Client: What is the target, and where is its site?

Consultant: It is a bacterial GIY-YIG nuclease family protein, possibly a single domain of one. The site is a largely helical surface with a neighbouring strand.

Client: The target sequence is MDAEIADYIASVILLAKATFHSVQHSTDSTPKRSILRLEAGYGSYRVLVTELFSDNRRRKYRYYLLQDNYVEAGFDNSPDPRAIRLKYGSIGQAHVGELIPHLHQVDKTELTLTDEIVFQAFVQWLQENYPTPS

My starting nanobody is QVQLVESGGGLVQAGDSLRLSCAASGLRLGLYNMGWFRQAPGREREFVASIQPDGETDYGTDSVKGRFAISRDNAKNTMYLQMNSLKPEDTAVYYCAAVRLPPGGKVEFYWGQGTQVTVSS

This is the structural model for those sequences.
Amino acid sequence: MDAEIADYIASVILLAKATFHSVQHSTDSTPKRSILRLEAGYGSYRVLVTELFSDNRRRKYRYYLLQDNYVEAGFDNSPDPRAIRLKYGSIGQAHVGELIPHLHQVDKTELTLTDEIVFQAFVQWLQENYPTPS
Amino acid sequence: QVQLVESGGGLVQAGDSLRLSCAASGLRLGLYNMGWFRQAPGREREFVASIQPDGETDYGTDSVKGRFAISRDNAKNTMYLQMNSLKPEDTAVYYCAAVRLPPGGKVEFYWGQGTQVTVSS
């Protein structure tokens, strides 16, 4: 695992354990990619976190807040035709497969564009928009 | 200049105990989420234990839980890992780490350089 990626992944693990409960995580590295998968609780919600770094340092992420199977919020940058349409006005073949940061809400029926984010930004967003009463 | 320096590693026999230290300078250790990670040759770096600013602790695997204890002394700006009933599979380089996300700020993250623990049968 590349040292910079290992540093980032360790920071995600430590911050998640400080923020969430019942944290479970796994890492998997091959010569071509590094993956962190993390599941946790946040109040009554489930949180699913994926960080994927590919061979060309291409980064994909998913940060999902779930109530049972309902997607309350999902930040990710996976290819999505709706994101292409919002960014460029049409889908077109030129942008198929492009990684475009976006936010899913209302069980993925609403999609808005975002900047690319990192895990700490997701944590800040959760604390601001879904504060737990503690 | 932030620095984390591990010490206390060494060669021991199975069943022995060791206490690792992580001395911090350039930061106040009690304000950070602190952790220990370890890496054996040919394996991924793995989470061992963490301690939060409020003192809450967590442990990585069942084999570590109950044998290892993380602690800190804020007055000495030092974190510890007490390792009891050591096994050959605990052989690894042990790293301390510190992370903090200040409100409205960027993540602060630091590693130590590591200390070798070798457990012979």

Consultant: Numbering runs sequentially along each chain, without an antibody scheme. Every structure and outcome here is a model's prediction, untested by experiment. Each round is compared with the template, the best design so far.

Client: In the binder, Val99 in CDR3 rests against target Leu14, and Phe109 against target Ser11. Would you expect p.Val99Phe with p.Phe109Tyr to help engagement?

Consultant: No, they should hinder it severely. No reliable binding arrangement emerges. The added bulk may crowd the helix, but neither substitution can be blamed individually.

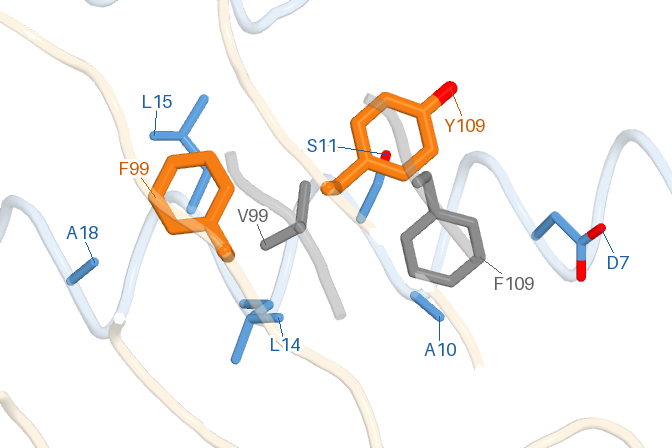
Binder p.Val99Phe and p.Phe109Tyr near target Ser11 and Leu14, with old side chains gray, new ones orange and target residues blue. Here and below, any dashes link polar atoms that lie close in one sampled model; some don't hold up in repeat predictions, and the text doesn't count them.

Client: Met34 in CDR1 only grazes target Leu14, which Val99 contacts. Do p.Met34Leu and p.Val99Leu make the association less stable?

Consultant: No, it is predicted to become much more stable, and this becomes the template. Leu34 remains marginal, while Leu99 reaches target Ser11, Leu14 and Leu15. The binder's Gly105 and Val107 backbones gain hydrogen bonds to target Gln124 and Gln120, respectively. Leucine plausibly fills the hydrophobic patch better than valine, though Leu34 could also contribute.

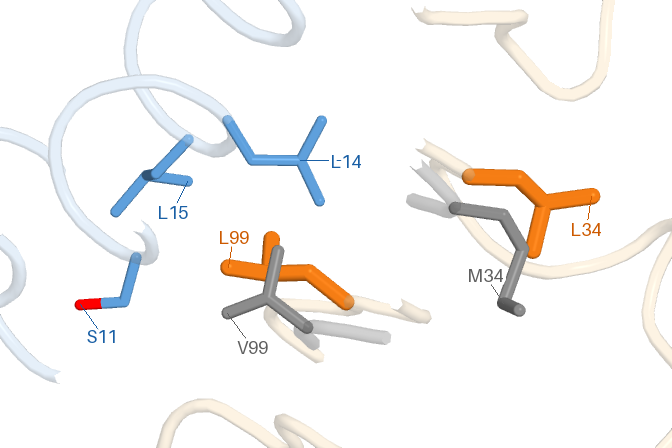
p.Val99Leu and p.Met34Leu with target Ser11, Leu14 and Leu15.

Client: Pro102 in CDR3 just brushes target Gln124. Before I order p.Pro102Arg, does it hurt binding?

Consultant: Yes, predicted binding suffers. Arg102 finds no lasting partner, Leu101 loses target Gln124, and Val107 loses its hydrogen bond to target Gln120. Proline's rigid ring may help shape the loop.

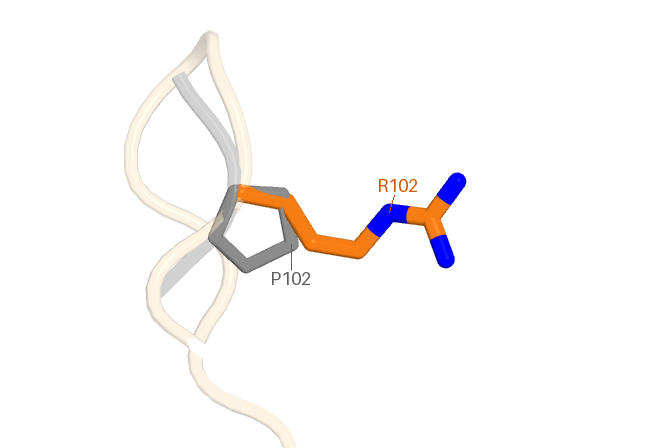
p.Pro102Arg, with no target residue close enough to draw.

Client: Asn33 in CDR1 sits against target Ala18. Val107 meets target Gln120 through both packing and its backbone hydrogen bond. What would you expect from p.Asn33His with p.Val107Leu?

Consultant: Expect roughly unchanged binding, so the template stays. Both new residues keep the old contacts. The substitutions could each be neutral, or they could offset one another.

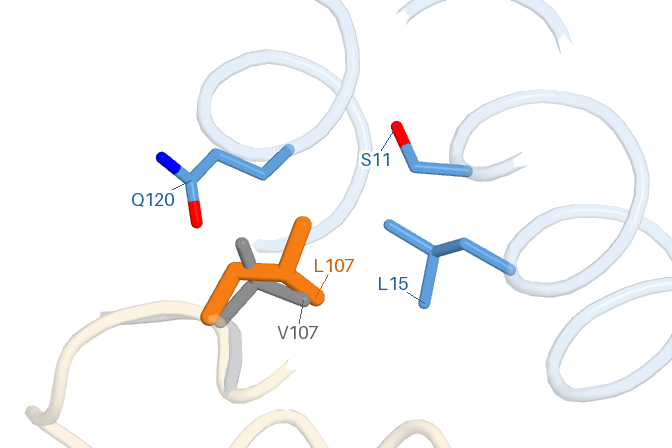
p.Val107Leu with target Ser11, Leu15 and Gln120.

Client: Leu101 lies against target Leu15, Gln120 and Gln124, and Gly105's backbone bonds to that Gln124. Would p.Leu101Asn with p.Gly105Glu help engagement?

Consultant: No, they should hinder it. Asn101 keeps target Leu15 and hydrogen-bonds to Gln124, and Glu105 retains the backbone bond, but Val107 loses its bond to target Gln120. A polar contact may be poor compensation for leucine's nonpolar surface, although the glutamate could also matter.

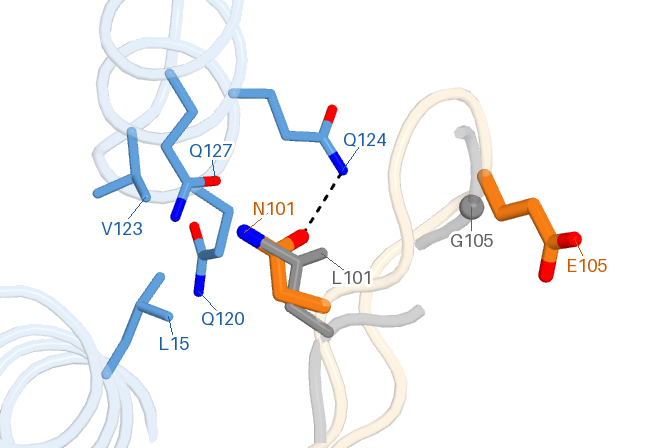
p.Leu101Asn and p.Gly105Glu near target Leu15, Gln120 and Gln124.

Client: Gly35 in CDR1 is at the fringe of target Leu14, and Leu101 has those same partners. Do p.Gly35Val and p.Leu101Met destabilize the association?

Consultant: Yes, the modelled association becomes far less stable, with no dependable placement of the binder. Position 35 may lack room for a branched side chain, but methionine's share of the effect is unknown.

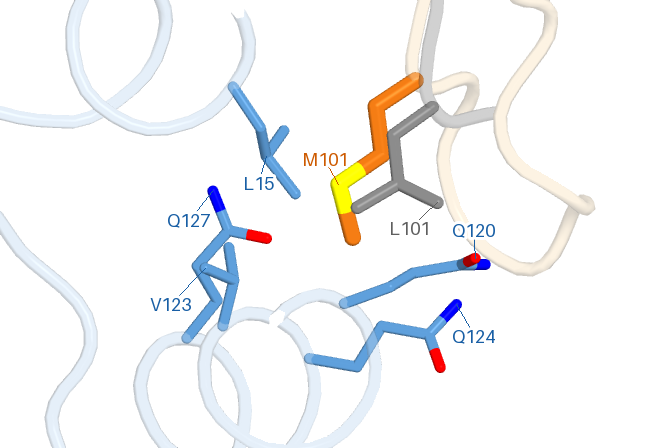
p.Leu101Met near target Leu15, Gln120, Val123 and Gln124.

Client: Back to Asn33, beside target Ala18. Before p.Asn33His goes on the order sheet alone, does it hurt binding?

Consultant: Yes, binding is predicted to suffer. His33 still meets Ala18, while binder Phe37 gains target Ile13 and Phe109 gains target Leu14. However, Leu101 loses target Gln124, and Val107's bond to target Gln120 disappears. The larger ring may shift the binder at CDR3's expense.

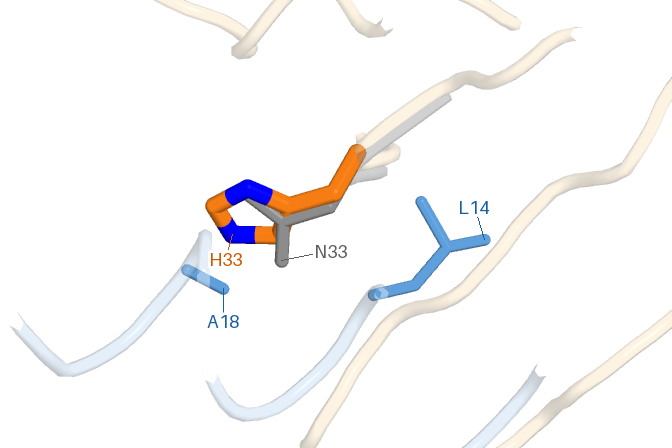
p.Asn33His with target Leu14 and Ala18.

Client: Val107 has its packing and backbone bond with target Gln120. What would you expect from p.Val107Leu alone?

Consultant: Expect stronger binding, probably, and this becomes the template. The contacts are unchanged, so they don't explain the gain, though the longer side chain may fit more snugly. The earlier pairing with histidine now looks like two effects cancelling.

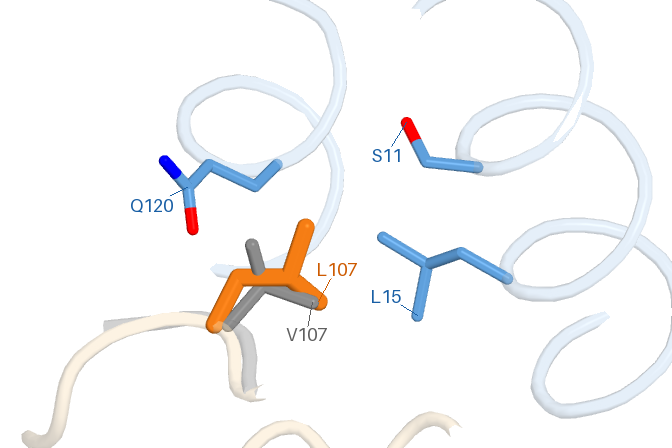
p.Val107Leu beside target Ser11, Leu15 and Gln120.

Client: Gly104 in CDR3 makes only glancing contact with target Gln124. Would you expect p.Gly104Tyr to help engagement?

Consultant: No, it should hinder it greatly. Tyr104 has no persistent contact with the target. The contacts don't explain so large a loss, but the loop may need a backbone shape that glycine adopts more easily.

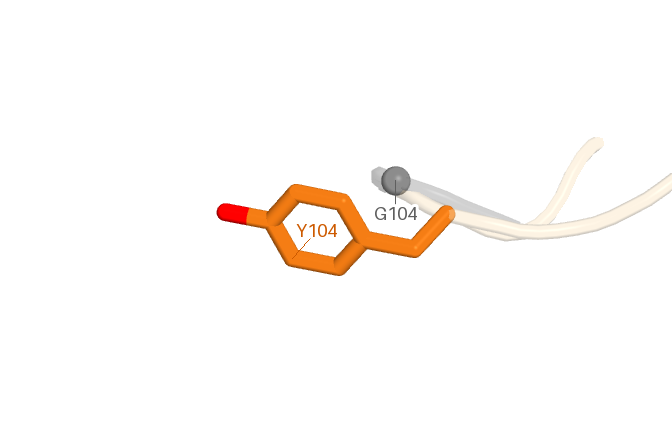
p.Gly104Tyr, with no target residue near enough to show.

Client: Glu108, also in CDR3, has no regular partner on the target. Does p.Glu108Leu make the association less stable?

Consultant: No, predicted stability is about the same, and the template stays. Leu108 makes no sustained contact either, presumably because this side chain points away from the target.

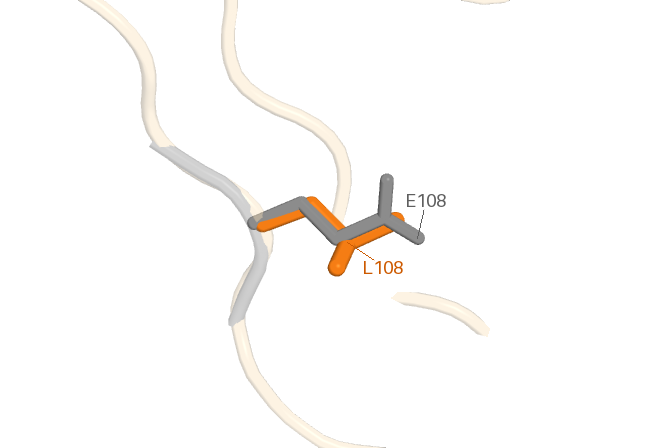
p.Glu108Leu, with no target residue within drawing range.

Client: Asp58 in CDR2 forms a salt bridge with target Lys17, and Leu107 touches and bonds to target Gln120. Before I order p.Asp58Tyr with p.Leu107Tyr, do they hurt binding?

Consultant: Yes, modelled binding suffers. Tyr58 only skims Lys17, and Tyr107 touches Gln120 without the backbone bond. Binder Glu44, Leu99 and Phe109 also lose target Met1, Ser11 and Ala10, respectively. Lost charge pairing, aromatic bulk or both could be responsible.

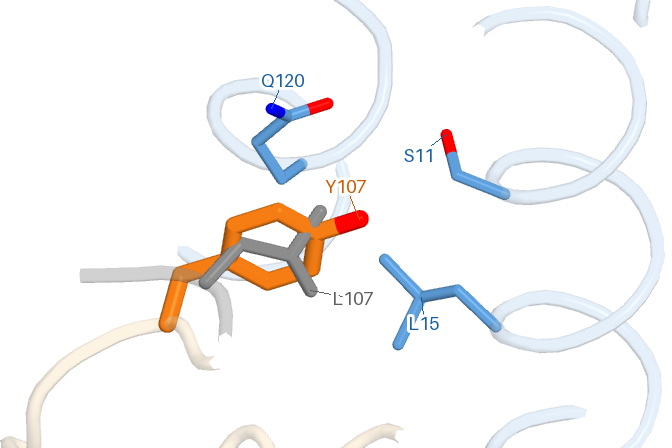
p.Leu107Tyr with target Ser11, Leu15 and Gln120.

Client: Starting again from Leu107, with its packing and bond at target Gln120, what would you expect from p.Leu107Ser?

Consultant: Expect weaker binding, likely. Ser107 still touches Gln120, but the backbone bond goes. Valine and leucine both support that bond, suggesting that a medium-sized hydrophobic side chain holds the backbone in position.

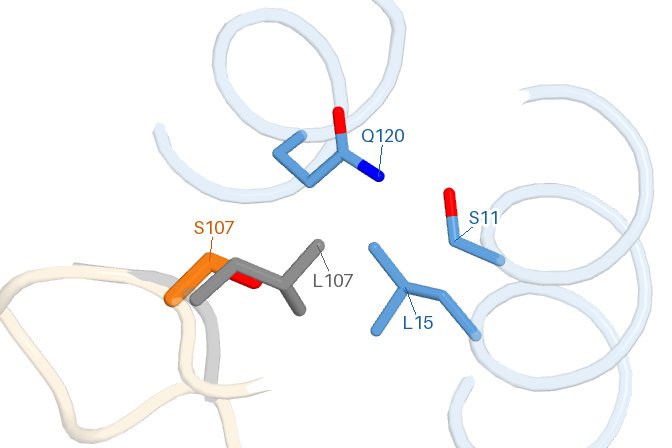
p.Leu107Ser with target Ser11, Leu15 and Gln120.

Client: Gln52 in CDR2 hydrogen-bonds to the backbone of target Lys17, and Gly105's backbone bonds to target Gln124. Would p.Gln52Asn with p.Gly105Ala help engagement?

Consultant: No, predicted engagement seems unaffected, so the template stays. The shorter Asn52 loses steady contact, Ala105 keeps the backbone bond, and Leu101 picks up target Gln120. Gln52's bond may be dispensable, or its loss may be offset.

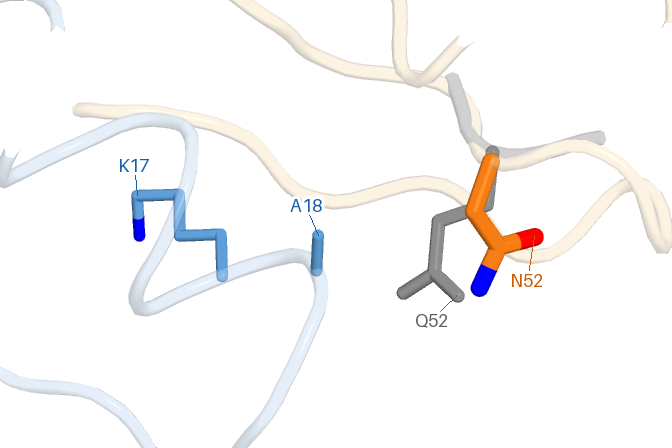
p.Gln52Asn with target Lys17 and Ala18.

Client: In this template, Leu101 nestles against target Leu15, Val123 and Gln124. Does p.Leu101Asn alone destabilize the association?

Consultant: Yes, it is predicted to become less stable. Asn101 keeps Leu15 but loses Val123 and Gln124. Both Asn101 and the Gly105 backbone now bond to target Gln120, while Leu107 loses its bond there. As with the earlier asparagine, new hydrogen bonds apparently cannot replace hydrophobic packing.

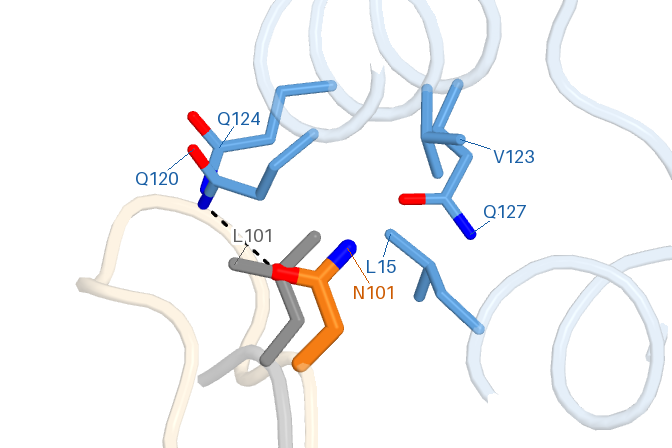
p.Leu101Asn near target Leu15, Gln120, Val123 and Gln124.

Client: Asp58 pairs with target Lys17, and Pro102 lightly touches target Gln124. Before I order p.Asp58Ser with p.Pro102Leu, do they hurt binding?

Consultant: No, the prediction is essentially neutral, and the template stays. Ser58 touches and hydrogen-bonds to Lys17, and Gln52 gains target Ala18. Leu102 has no steady contact, Leu101 loses target Gln124, and the backbone bonds from Gly105 and Leu107 vanish. Gains around CDR2 may balance those losses, so neither the salt bridge nor those bonds appear indispensable.

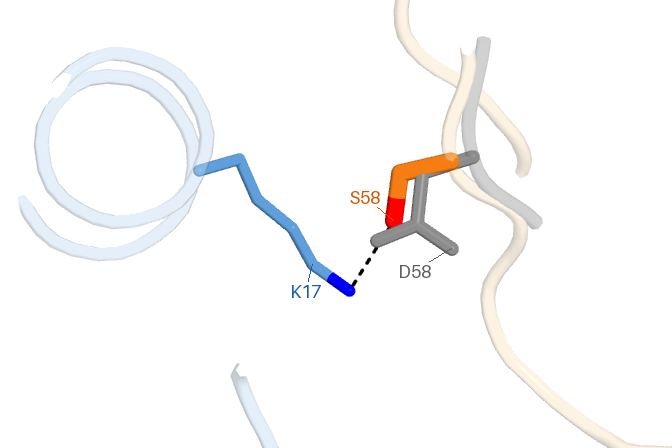
p.Asp58Ser with target Lys17.

Client: Which design comes out best?

Consultant: The template carrying p.Met34Leu, p.Val99Leu and p.Val107Leu. It is predicted to bind far better than the starting nanobody, with a confidently modelled interface.

Its sequence is QVQLVESGGGLVQAGDSLRLSCAASGLRLGLYNLGWFRQAPGREREFVASIQPDGETDYGTDSVKGRFAISRDNAKNTMYLQMNSLKPEDTAVYYCAALRLPPGGKLEFYWGQGTQVTVSS

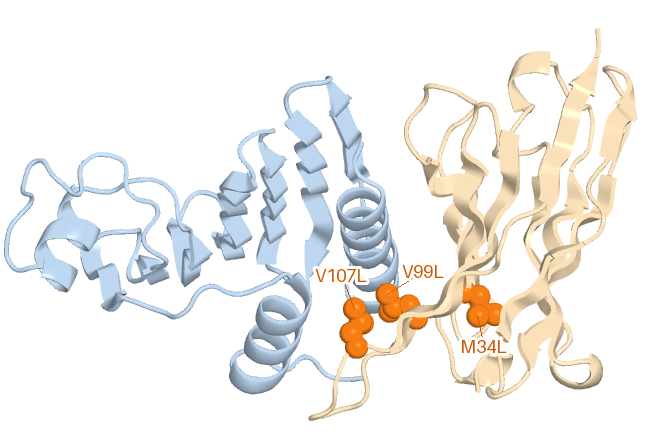
The whole final complex, with the target pale blue, the binder pale orange and side chains that differ from the start as orange spheres.

Client: What does this target want from a binder?

Consultant: The predictions favor medium-sized hydrophobic side chains in CDR3. Leu99 covers target Ser11, Leu14 and Leu15; Leu101 meets target Leu15, Val123 and Gln124; and Leu107 lies against target Gln120. The binder's backbone at 105 and 107 adds hydrogen bonds to those glutamines.

Binder aromatics Phe37, Phe109 and Trp111 gather around target Ala10, and Phe47 meets target Ile13, Lys17 and His25. Binder Arg45 pairs with target Asp7, Glu44 bonds to target Thr27 and Ser29, and Asp58 pairs with target Lys17, where serine may also serve. Of these, only 58 and 109 are varied, never alone.

In the binder, the predictions favor keeping Asn33 and Gly104, and avoiding asparagine at 101, arginine at 102 and serine at 107. Aromatics at 58, 99 or 107, tyrosine at 109, valine at 35 and methionine at 101 warrant caution, though each appears only in an unfavorable pair.